# Designing a nanobody against AP complex subunit sigma

The target is the eukaryotic AP complex subunit sigma: MAIKFFLMVNRQGQTRVAQYYTYTDVATRAADEAEIIRKCLARTEKQCSFIEYRTFKLVFRRYASLYFIIGCDEHENELAILEFIHMAVETLDQYFDGVSELDIMFNIEKAHFILDEMLSNGEIVETNKTRILAPVRVIDRSDKLSS

The starting nanobody, numbered sequentially along its chain, is: QVQLVESGGGLVQAGGSLRLSCAVSGRTVSRLSMGWFRQAPGKEREFVAGIKRIRGLIYVADSAKGRFTISRDNAKNSVYLQMDSLKPEDTALYYCAAREKPLSGSIADEDGFDYWGQGTQVTVSS

All structures and outcomes described here are computed predictions, not experimental measurements.

## Step 1: Binder positions 55, 59 and 106

The variant with tyrosine in place of Arg55, valine in place of Tyr59 and arginine in place of Ser106 is predicted to bind far worse than its parent, the best design so far. In the parent's CDR2 loop, Arg55 lies against target Tyr95, hydrogen-bonds to its backbone and forms a salt bridge with target Asp140. Binder Tyr59 covers target Leu102, Asp103 and Phe106 and hydrogen-bonds to Asp103 and Asn107, while Ser106 in CDR3 only grazes the surface. The variant has no reliable placement on the target, and no single mutation can be blamed.

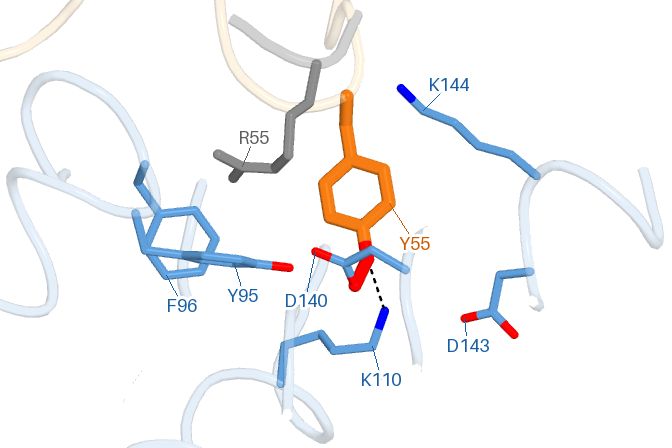
Tyrosine (orange) in place of binder Arg55 (gray), with target residues including Tyr95, Phe96 and Asp140 in blue. Each close-up shows one of several predicted models, with close polar atoms joined by dashes; the description keeps to bonds found in a majority of the models.

## Step 2: Binder position 54

Once leucine is introduced in place of Ile54, the nanobody becomes a weaker binder in the prediction. The CDR2 isoleucine rests against target Asp97, whereas the leucine variant finds no dependable pose. That contact does little to explain why such similar residues differ.

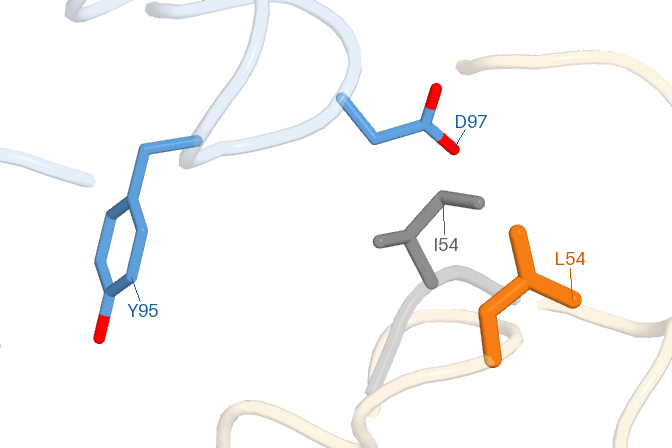
Leucine in place of binder Ile54, with target Tyr95 and Asp97.

## Step 3: Binder position 57

As a variant of the parent, the design with phenylalanine in place of Leu57 is a stronger predicted binder. Leucine at this CDR2 site meets only target Phe96, but the ring also reaches Tyr95 and Asn107. A broader nonpolar face probably suits this aromatic patch, and the gain comes even though binder Arg55 loses its salt bridge to target Asp140. This design becomes the parent.

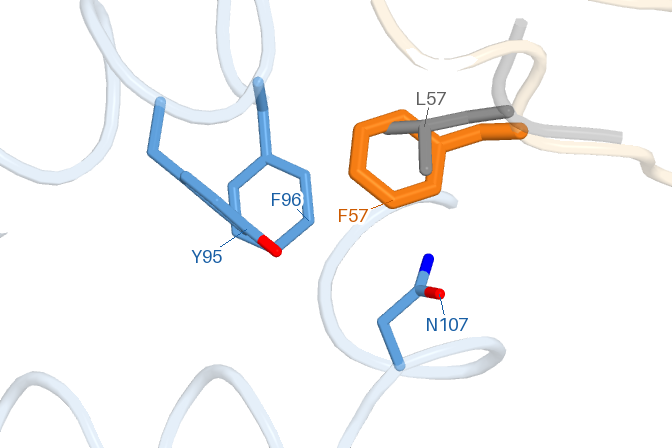
Phenylalanine in place of binder Leu57, with target Tyr95, Phe96 and Asn107.

## Step 4: Binder positions 58, 59 and 104

The variant with threonine in place of Ile58, glutamate in place of Tyr59 and glutamine in place of Ser104 is modelled as a far worse binder than the parent. Its pose is uncertain. Ile58 only brushes target Phe106 and Ser104 has no lasting contact, so suspicion falls on position 59, where glutamate would remove the ring and bring negative charge near target Asp103.

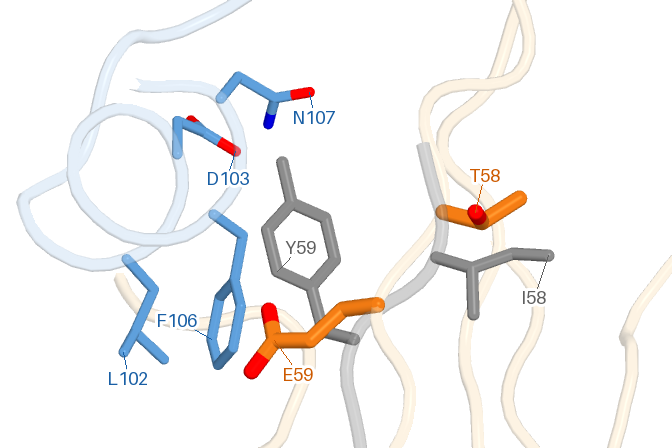
Glutamate in place of binder Tyr59 and threonine in place of Ile58, with target Leu102, Asp103, Phe106 and Asn107.

## Step 5: Binder positions 59, 102 and 105

With methionine in place of Tyr59, histidine in place of Pro102 and asparagine in place of Gly105, predicted binding becomes far weaker. No credible pose remains. Methionine is hydrophobic but cannot reproduce tyrosine's hydrogen bonds. The two CDR3 mutations may also contribute, since the parent's Pro102 sits against target Asp97 and its Gly105 skims target Ser100.

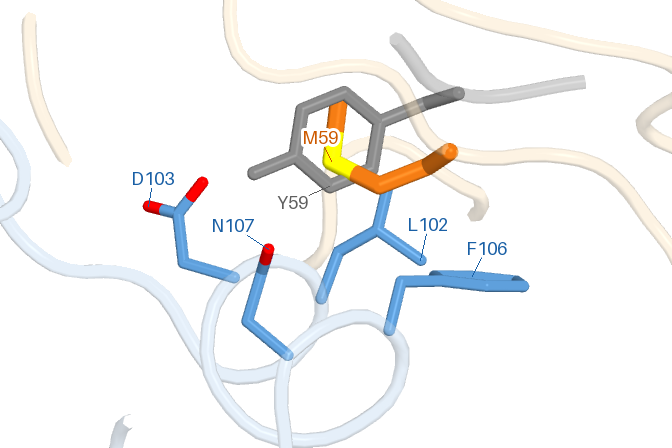
Methionine in place of binder Tyr59, with target Leu102, Asp103, Phe106 and Asn107.

## Step 6: Binder position 105

As a variant of the parent, the design with glutamate in place of Gly105 is a weaker predicted binder. The faint contact with target Ser100 disappears and the nanobody adopts a different pose. So small a contact hardly explains the result, although losing glycine's flexibility might alter the loop.

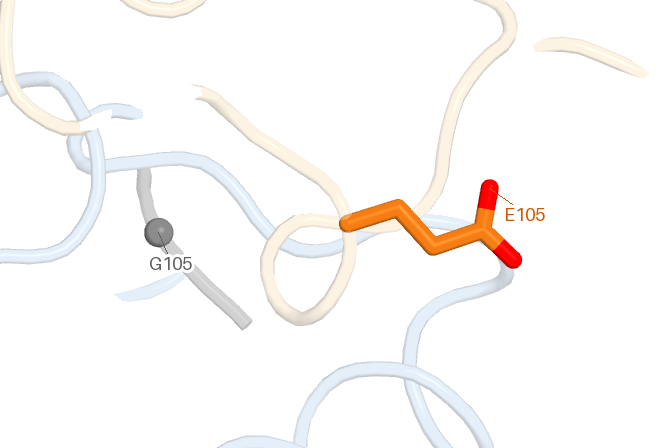
Glutamate in place of binder Gly105, with the old binder laid onto the new pose and no target residue close enough to draw.

## Step 7: Binder position 53

The variant with serine in place of Arg53 is predicted to bind far worse than the parent. This CDR2 arginine lies along target Asp97 and forms a salt bridge with it. Serine offers neither the length nor the charge, which probably explains why the variant cannot be placed with confidence.

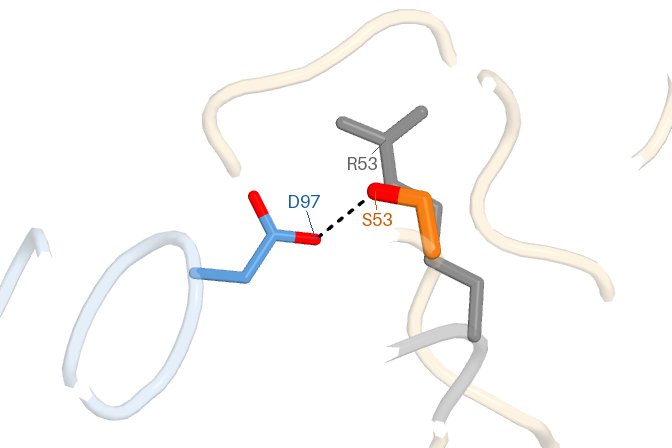
Serine in place of binder Arg53, with target Asp97.

## Step 8: Binder position 102

Once arginine is introduced in place of Pro102, the nanobody is expected to bind more tightly. Arginine keeps proline's contact with target Asp97 and adds a salt bridge to Asp93, on a target helix. A long, positive side chain appears well matched to this acidic surface, and the mutation is carried forward.

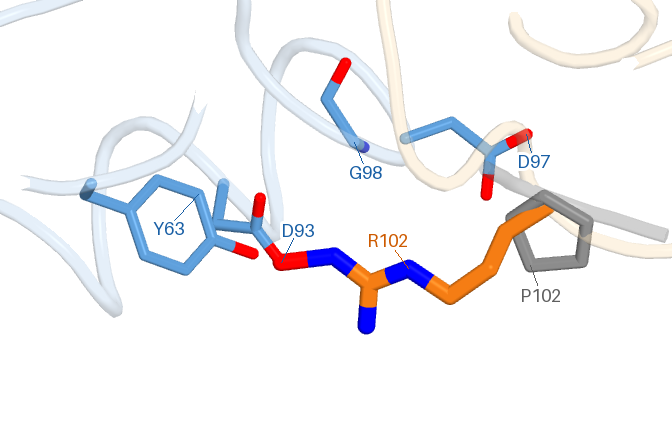
Arginine in place of binder Pro102, with target Tyr63, Asp93, Asp97 and Gly98.

## Step 9: Binder positions 54, 103 and 105

The design with lysine in place of Ile54, serine in place of Leu103 and glutamate in place of Gly105 is a stronger predicted binder than the parent. The new residues themselves explain little. Lys54 gives up the contact with target Asp97, while Ser103 and Glu105, like their predecessors, only graze the target.

The gains lie elsewhere: binder Arg55 adds a hydrogen bond to target Tyr95, Arg102 adds one to the backbone of target Asp93, and Ser104 meets target Tyr63. The loops may be settling differently. All three mutations are kept, including the glutamate that was unfavorable alone in step 6, so its effect may depend on context.

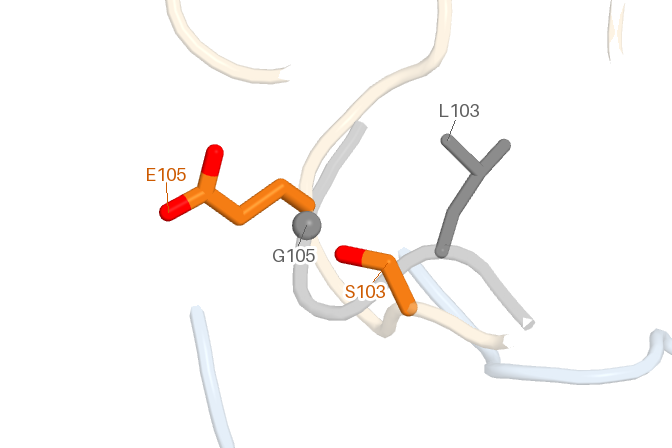
Serine in place of binder Leu103 and glutamate in place of Gly105, with no target residue close enough to draw.

## Step 10: Binder positions 104, 111 and 112

The variant with threonine in place of Ser104, glycine in place of Asp111 and phenylalanine in place of Gly112 is modelled as a better binder than the parent. Threonine, larger by a methyl group, extends the contact from target Tyr63 to Ala64 and Gly98. Binder Arg102 gains a hydrogen bond to target Tyr63, while the hydrogen bonds added in step 9 disappear.

Positions 111 and 112 make no persistent contact before or after. A snugger fit by threonine is therefore plausible, but indirect effects on CDR3 cannot be excluded. All three mutations enter the parent.

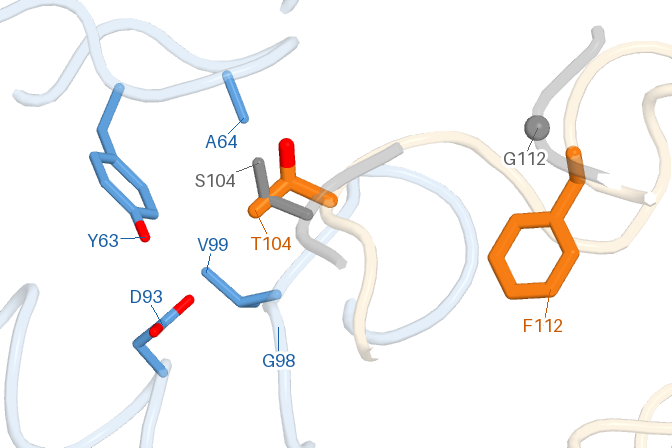
Threonine in place of binder Ser104 and phenylalanine in place of Gly112, with target Tyr63, Ala64, Asp93, Gly98 and Val99.

## Step 11: Binder positions 52, 102 and 104

With leucine in place of Lys52, leucine in place of Arg102 and tyrosine in place of Thr104, predicted binding becomes far weaker. In the parent, CDR2 Lys52 hydrogen-bonds to the backbone of target Phe96 and Gly98 and forms a salt bridge with target Asp103. Leucine can replace neither these bonds nor the polar contacts of Arg102, and tyrosine may crowd the threonine site. Any of these could account for the lack of a trustworthy pose.

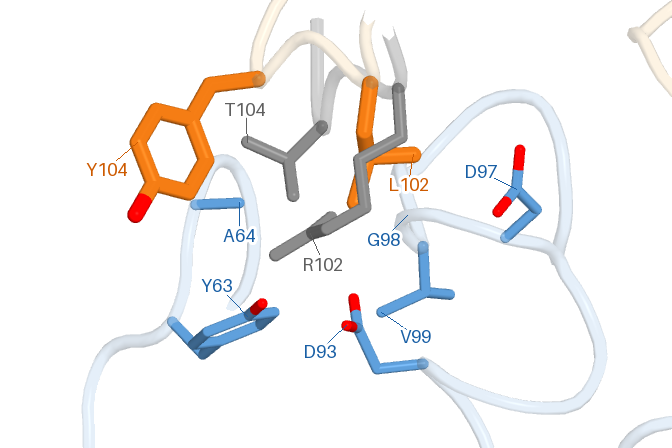
Tyrosine in place of binder Thr104 and leucine in place of Arg102, laid onto the earlier design's pose, with target Tyr63, Asp93 and Asp97 among the residues drawn.

## Step 12: Binder positions 55, 59 and 103

The design with lysine in place of Arg55, glutamine in place of Tyr59 and histidine in place of Ser103 is a far weaker predicted binder than the parent. Its placement is again unreliable. Lysine preserves the charge at position 55, and Ser103 has only marginal contact with target Asp97 and Gly98. The likeliest cause is glutamine, which can hydrogen-bond but has no ring to cover target Leu102 and Phe106.

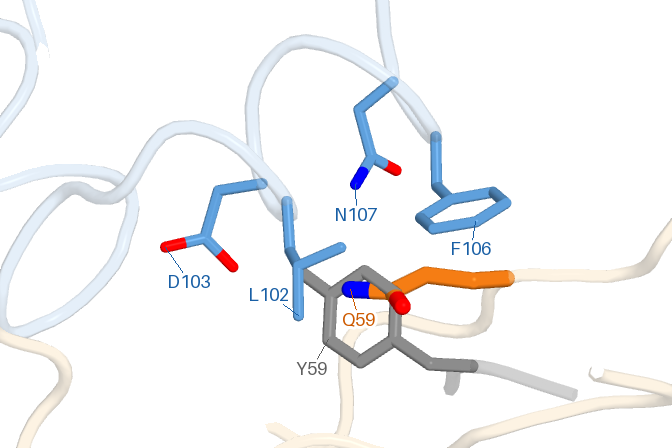
Glutamine in place of binder Tyr59, with target Leu102, Asp103, Phe106 and Asn107.

## Step 13: Binder position 53

The variant with tyrosine in place of Arg53 is predicted to bind worse than the parent. The ring still rests against target Asp97, now joined by binder Lys54, but the salt bridge is gone. Alongside the larger loss with serine, this suggests that bulk helps here and positive charge adds further benefit.

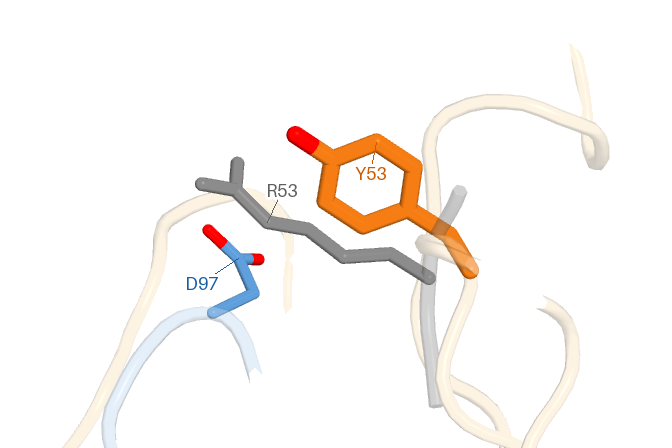
Tyrosine in place of binder Arg53, with target Asp97.

## Step 14: Binder positions 53, 59 and 104

With leucine in place of Arg53, arginine in place of Tyr59 and arginine in place of Thr104, the nanobody is expected to bind far more weakly. Leu53 touches target Asp97 without a salt bridge. Arg59 retains contact with target Leu102 and Phe106 but loses tyrosine's hydrogen bonds.

Arg104 lies against target Tyr63, Asp93 and Val99 and forms salt bridges with Glu90 and Asp93, while binder Arg102 loses its bonds to target Tyr63 and Asp93. The arginines may compete for one site. Neither the new bridges nor a new backbone hydrogen bond between binder Arg55 and target Asp97 appears to offset the losses.

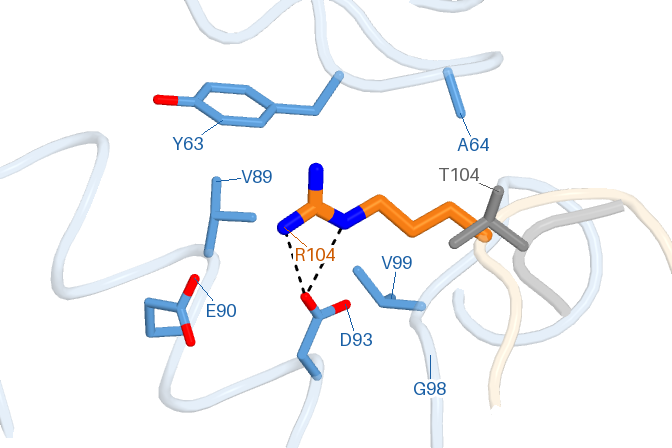
Arginine in place of binder Thr104, with target residues including Tyr63, Glu90, Asp93 and Val99.

## Step 15: Binder position 55

As a variant of the parent, the design with asparagine in place of Arg55 is predicted to bind about equally well. The parent's arginine engages target Tyr95 and has regained its bridge to Asp140, but it also approaches the like charge of target Arg137. Asparagine only brushes target Tyr95, Phe96, Asp97 and Lys144. Lost attraction and relieved repulsion may roughly cancel, and the parent is retained.

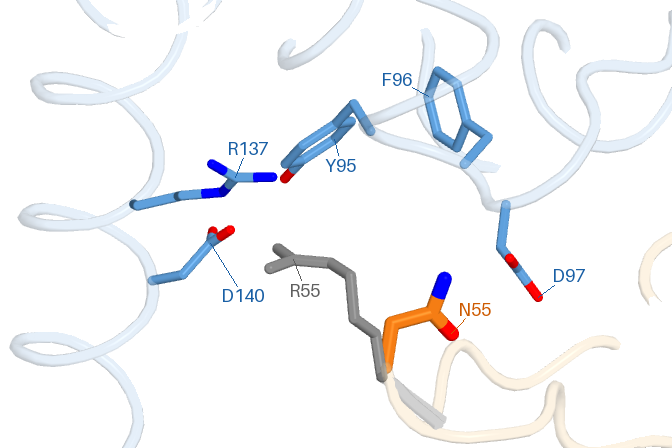
Asparagine in place of binder Arg55, with target Tyr95, Phe96, Asp97, Arg137 and Asp140.

## Step 16: Binder position 57

The variant with tyrosine in place of Phe57 is modelled as a worse binder than the parent. Tyrosine stays against target Tyr95 and Phe96 and gains a hydrogen bond to Tyr95. However, it loses contact with target Asn107, and binder Tyr59 loses its hydrogen bond to that residue. Accommodating the hydroxyl probably costs more than the new bond returns.

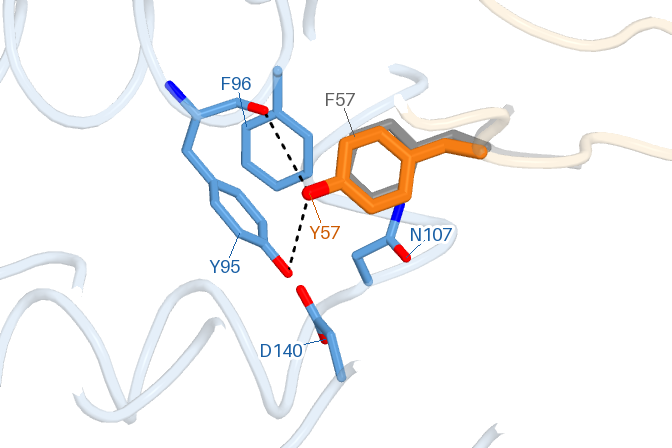
Tyrosine in place of binder Phe57, with target Tyr95, Phe96, Asn107 and Asp140.

## The resulting design

The best design comes from step 10 and combines the mutations of steps 3, 8, 9 and 10. It is predicted to bind far better than the starting nanobody, with a confidently modelled interface.

Its sequence is: QVQLVESGGGLVQAGGSLRLSCAVSGRTVSRLSMGWFRQAPGKEREFVAGIKRKRGFIYVADSAKGRFTISRDNAKNSVYLQMDSLKPEDTALYYCAAREKRSTESIADEGFFDYWGQGTQVTVSS

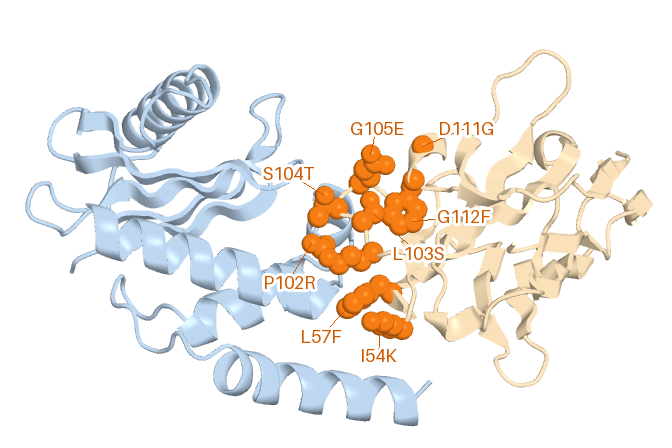
The whole final complex, with the target in pale blue, the binder in pale orange and side chains that differ from the start as orange spheres.

## What this target wants from a binder

The predictions favor positive side chains facing the target's aspartates: binder Arg53 at Asp97, Arg102 at Asp93 and Lys52 at Asp103. Single mutations support both arginines, whereas the case for Lys52 rests on its contacts and one combined variant.

They also favor aromatic rings in CDR2. At binder position 57, phenylalanine suits target Tyr95, Phe96 and Asn107 better than leucine or tyrosine does. Binder Tyr59 combines hydrophobic contact with hydrogen bonding, and every variant lacking it fares far worse, although it is never mutated alone. In CDR3, the compact Thr104 appears to fit beside target Tyr63, Ala64 and Gly98. Binder position 55 tolerates asparagine despite arginine's extensive contacts.

The predictions disfavor removing the charge at position 53, replacing Tyr59 and, less certainly, placing a bulky residue at position 104. They also caution against adding a hydrogen bond or salt bridge that displaces a neighbor's existing one.